User: The target is an MmcQ-like protein from Actinomycetota, possibly a single domain of it, and the binder is a nanobody, numbered sequentially along its chain.

Target: MTRDLLVQICLEQPEAIEDFPFGEHVSVFKVGGKMFALLPFGSDVVSVTVKCDPGKAESLRQKYSAVRASNFHKKHWNRVFLDGSIPLKEIQEWIEDSYDLVVDNLPKTLRSRLQQEIRDLGD

Starting design: QVQLVESGGGLVQAGASLRLSCAASGSFLDLEFGLFGWYRQAPGKQRELVAAILNLNDNTNYADSVKGRFTISRDRAKNMVYLQMNSLKPEDTAVYYCNFKVLGEDGSEDSWGQGTQVTVSS

How does the starting design sit on the target?

Expert: The prediction does not settle on a placement for it. All the structures and binding effects discussed here are computed, and none is measured.

User: The first mutant combines L31N and F33V in CDR1, where neither old residue has contacts that can be assigned. Do the predictions make it worth pursuing for binding?

Expert: Yes, it is predicted to bind better, and it becomes the running best. The nanobody now has a defined position, with V33 against target L38 and F72, and N31 brushing target N71 and F72. Valine plausibly suits that nonpolar patch, but the credit belongs to the pair.

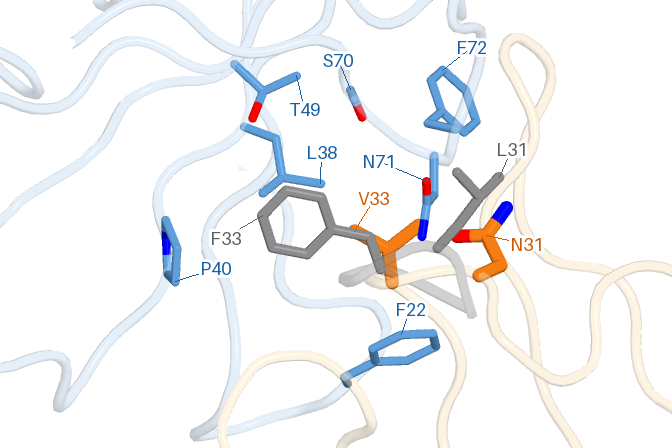
L31N and F33V near target L38, N71 and F72, with old side chains gray, new ones orange and target residues blue. Only one of the repeated predictions is pictured each time, with dashes for its possible hydrogen bonds; the text counts only contacts that most of the models share.

User: Binder L35, in CDR1, rests against target F22 and H25. Sort L35F by its prediction: stronger binder, weaker binder, or no change.

Expert: Weaker binder, as modelled, and its placement becomes uncertain. Phenylalanine is still hydrophobic, but its flat, larger ring may fit less well beside the target's rings.

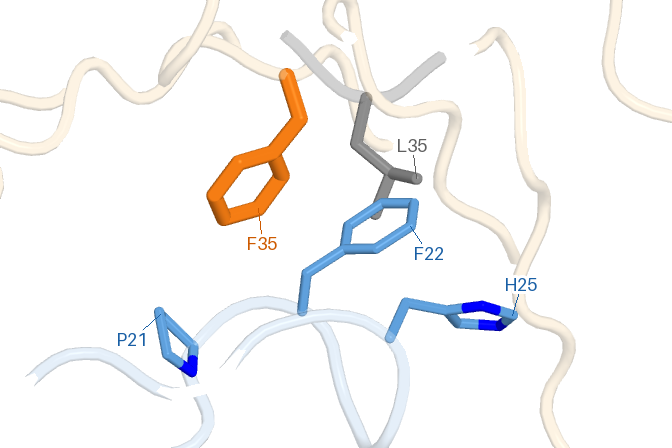
L35F beside target P21, F22 and H25.

User: Suppose that same leucine against target F22 and H25 were shortened by L35V. Would the nanobody be a poorer binder?

Expert: Yes, a poorer one is predicted, again without a reliable position. Valine may not reach far enough. With both a larger and a smaller side chain losing, shape seems to matter as well as hydrophobicity.

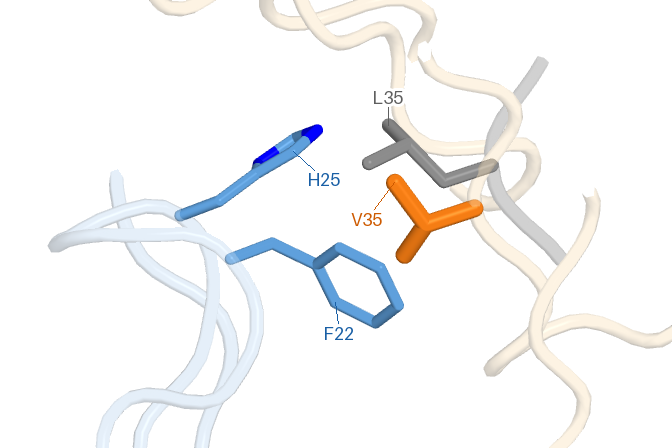
L35V beside target F22 and H25.

User: In CDR3, binder L103 lies against target P21 and F22. Does L103K strengthen predicted binding?

Expert: No, it gets weaker in the model, and the docking is no longer well defined. The likely cost is putting a charge, which prefers water, against nonpolar rings.

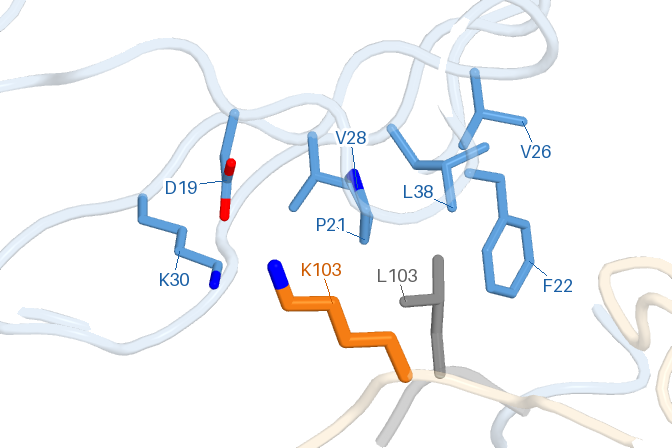
L103K, laid onto the earlier design's pose, near target P21 and F22.

User: Binder L35 contacts target F22 and H25, while N61 in CDR2 leans on that histidine and hydrogen-bonds to it. Do L35S and N61A together make a weaker binder?

Expert: Yes, weaker by prediction, with no dependable placement. Serine offers little nonpolar surface and alanine's side chain cannot hydrogen-bond, so either could loosen the hold around target H25.

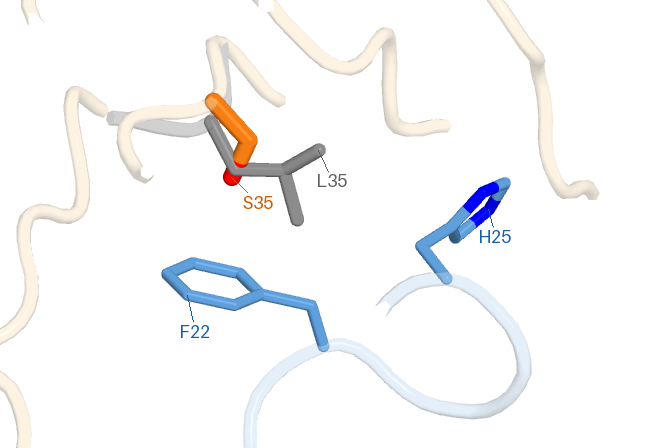
L35S beside target F22 and H25.

User: Binder G34 in CDR1 makes no consistent contact with the target. Is G34P worth pursuing for binding?

Expert: No, it is expected to bind worse, and its position is unresolved. Contacts do not explain this. Proline restricts the backbone far more than glycine, so it may distort the loop between binder V33 and L35.

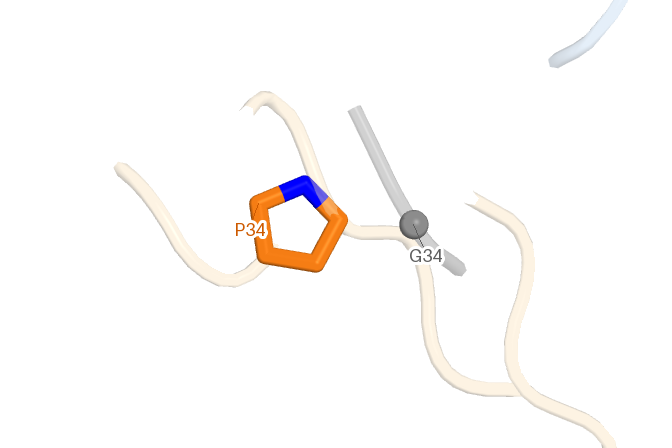
G34P, with no target residue close enough to be drawn.

User: Binder N31 grazes target N71 and F72, and binder V102 in CDR3 grazes target F22. Where does N31Y with V102T fall: stronger, weaker or unchanged?

Expert: Weaker, according to the prediction, which cannot place it securely. Such light contacts explain little. Tyrosine's bulk or threonine's polarity could be responsible, and this mutant does not separate them.

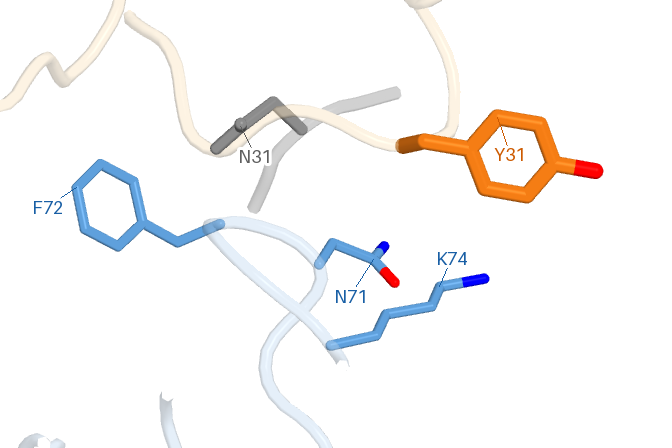
N31Y, laid onto the earlier design's pose, near target N71, F72 and K74.

User: Binder L54 in CDR2 sits against target F22 and H25, and G104 in CDR3 has no lasting contact. With L54F and G104L present, would binding be poorer?

Expert: No, it is predicted to be better, and both substitutions enter the running best. F54 keeps the leucine's partners and also reaches target V26, while L104 skims target F72. Binder K101 gains a hydrogen bond to the backbone of target P21, and binder L103 meets target M35, although binder E32 loses a salt bridge to target R79. Broader nonpolar contact probably helps, but neither substitution can be credited alone.

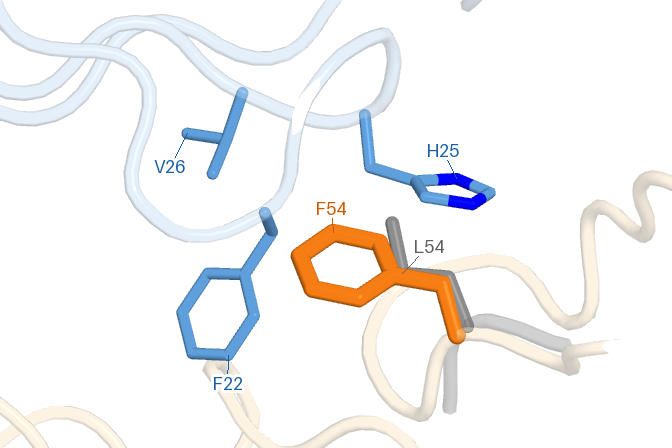
L54F beside target F22, H25 and V26.

User: In this new background, binder L35 still lies on target F22 and H25. Does L35F strengthen binding here?

Expert: No, predicted binding gets much weaker. F35 touches the same residues, but binder F54 loses target F22, and binder E32 loses its hydrogen bond and packing with target S70. The ring may crowd its neighbors and shift the interface, which shows why keeping a local contact is not enough.

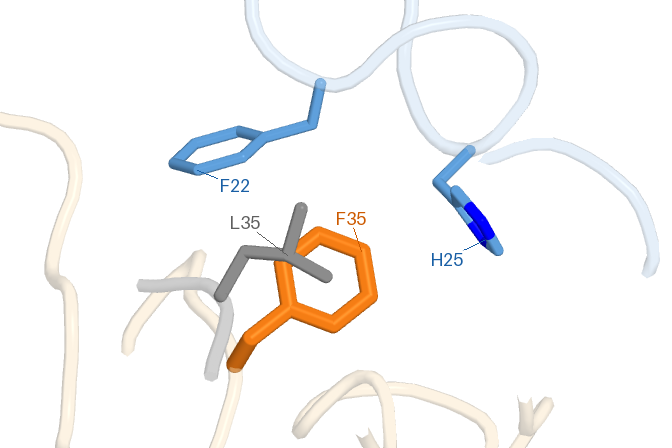
L35F in the updated design, beside target F22 and H25.

User: Binder L56 in CDR2 contacts target P40 and R79, and D106 in CDR3 lies against target K34 in a salt bridge. Do L56R and D106E make a weaker binder?

Expert: Yes, far weaker in the prediction, with no clear docking position. Arginine would bring positive charge near target R79, while glutamate keeps its charge but may be too long for the existing geometry. Either could contribute.

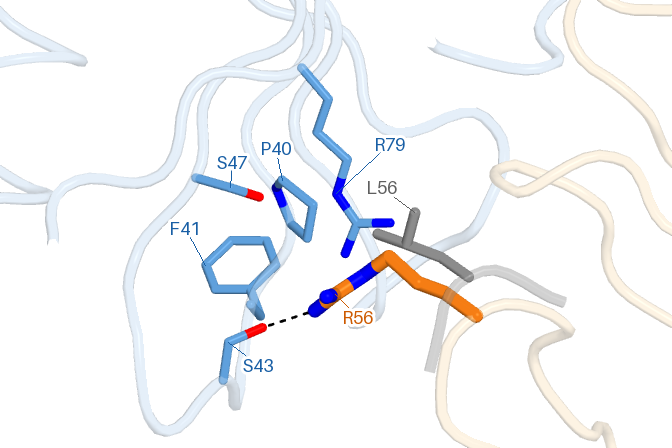
L56R near target P40, F41 and R79.

User: Binder N57 in CDR2 lightly touches target F41 and S43. Binder K101 in CDR3 rests on target F22 and hydrogen-bonds to the backbone of P21. Is N57W with K101Y worth pursuing?

Expert: No, it is predicted to bind much worse, and its placement is uncertain. Bulky rings replace more flexible polar side chains, so crowding or lost polar contact could be the cause, at either site.

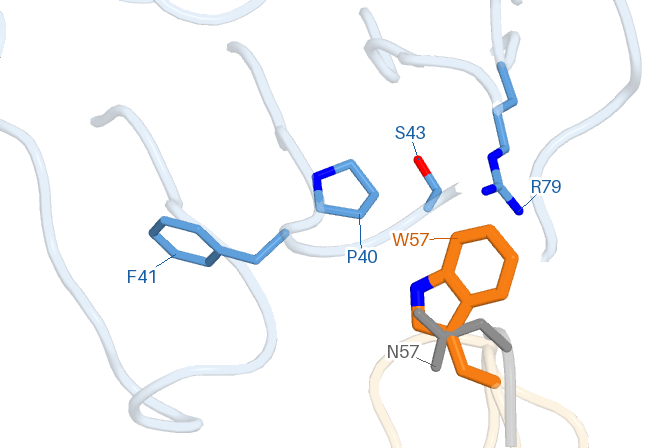
N57W near target P40, F41 and S43.

User: Binder D30 in CDR1 makes a backbone hydrogen bond with target N71, and binder K101 still engages target P21 and F22. Is D30W with K101G stronger, weaker or unchanged?

Expert: Much weaker, as computed, and no placement stands out. Glycine removes the side chain lying on target F22, and tryptophan may disturb CDR1. Both mutants that replace binder K101 fare badly, but each carries another substitution, so the lysine's importance remains an inference.

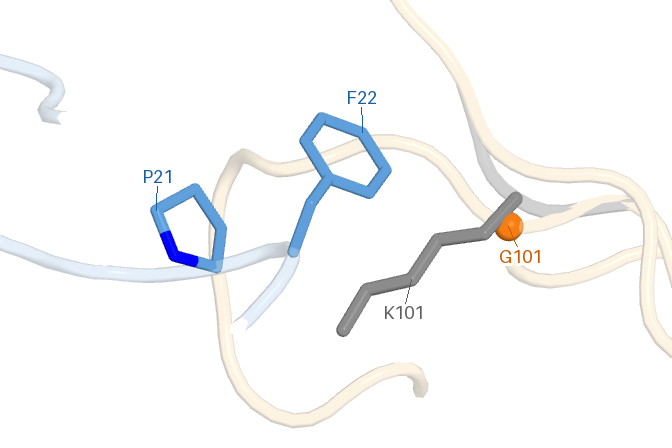
K101G, laid onto the earlier design's pose, near target P21 and F22.

User: Binder V33 now contacts only target F72. Suppose V33Y were present. Would this be a poorer binder?

Expert: No, a far better one is predicted, and it becomes the running best. Y33 spreads across target V26, L38, P40, T49 and F72, and hydrogen-bonds to T49. Tyrosine appears to fill nonpolar space that valine leaves open, while finding a polar partner.

Elsewhere, binder N31 gains a hydrogen bond to the backbone of target N71, and binder N61 settles against target H25. The gain comes despite binder K101 losing its bond to target P21 and binder D106 its packing on target K34.

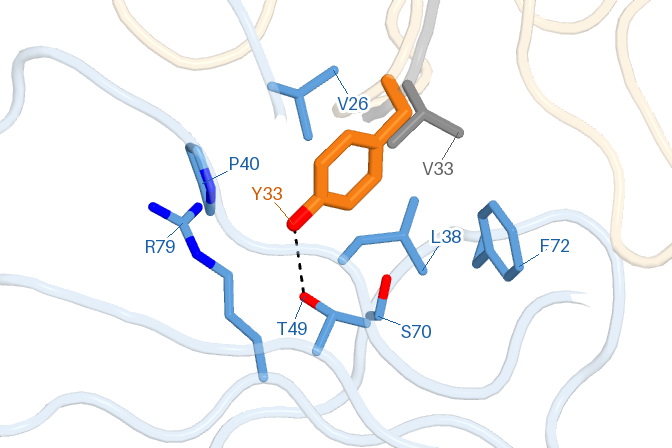
V33Y among target V26, L38, P40, T49 and F72.

User: With binder Y33 in that site and L35 against target F22 and H25, does Y33F combined with L35Y strengthen binding?

Expert: No, modelled binding gets much weaker. F33 keeps most of the packing but loses target P40 and the hydrogen bond to T49. Y35 still touches target F22 and H25. The missing hydroxyl at position 33 may matter, but a ring at position 35 has already proved unfavorable alone, so the blame cannot be divided.

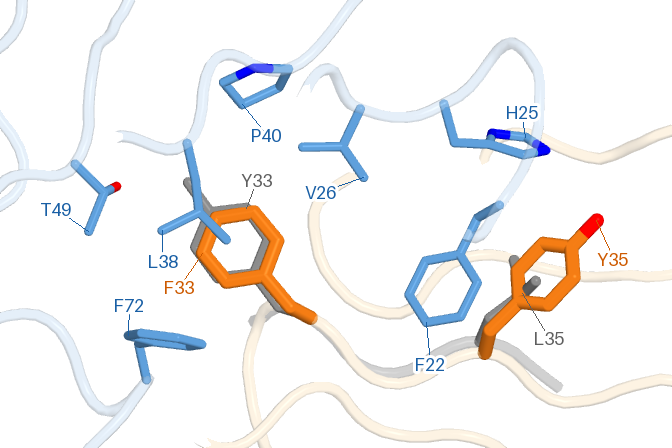
Y33F and L35Y near target F22, H25, L38, T49 and F72.

User: Binder L56 lies against target P40 and R79. Does L56G make this a weaker binder?

Expert: Yes, it is predicted to be weaker. G56 loses target P40 and only grazes R79. Binder E32 gains a hydrogen bond to the backbone of target N71, but binder N61 stops packing on target H25. Leucine probably supplies useful nonpolar cover that glycine cannot.

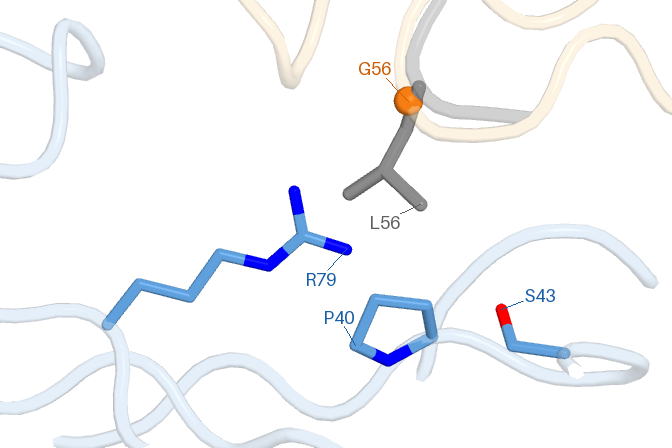
L56G near target P40, S43 and R79.

User: Which design is best overall?

Expert: The one carrying L31N, F33Y, L54F and G104L relative to the start. It is predicted to bind far better than the starting design, and its interface is modelled with confidence.

Final design: QVQLVESGGGLVQAGASLRLSCAASGSFLDNEYGLFGWYRQAPGKQRELVAAIFNLNDNTNYADSVKGRFTISRDRAKNMVYLQMNSLKPEDTAVYYCNFKVLLEDGSEDSWGQGTQVTVSS

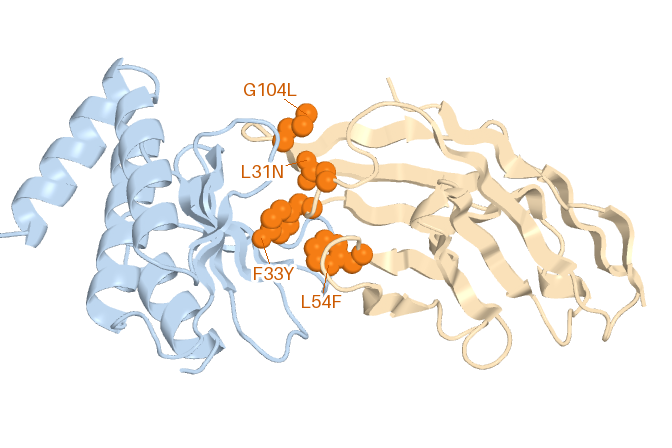
The whole final complex, with the target pale blue, the binder pale orange and side chains that differ from the start as orange spheres.

User: What does this target want from a binder?

Expert: The predictions favor closely fitted nonpolar contacts with polar ones around them. The clearest preference is for tyrosine at binder position 33, covering target V26, L38, P40 and F72 and hydrogen-bonding to T49. Target F22 and H25 are best met by leucine at binder position 35, with phenylalanine at 54 alongside, though that ring is only assessed together with binder L104, which ends up against target H73. Leucine is also favored at binder 103, against target P21 and F22, and at 56, against target P40 and R79.

Around that core, binder D30, N31 and E32 hydrogen-bond to the target's S70 and N71 loop, while binder N57, N59 and N61 bond to target F41, G42 and H25, respectively. Acidic binder E32, E105 and D106 pair with target R79, K51 and K34, and binder K101 lies on target F22. These roles rest mainly on the modelled structure, since no single substitution isolates them.

The predictions argue against rings or shorter side chains at binder position 35, proline at 34, lysine at 103 and glycine at 56. Less certainly, because the evidence comes from paired substitutions, they also discourage arginine at 56, bulky aromatics at 30, 31 or 57, and replacing binder K101.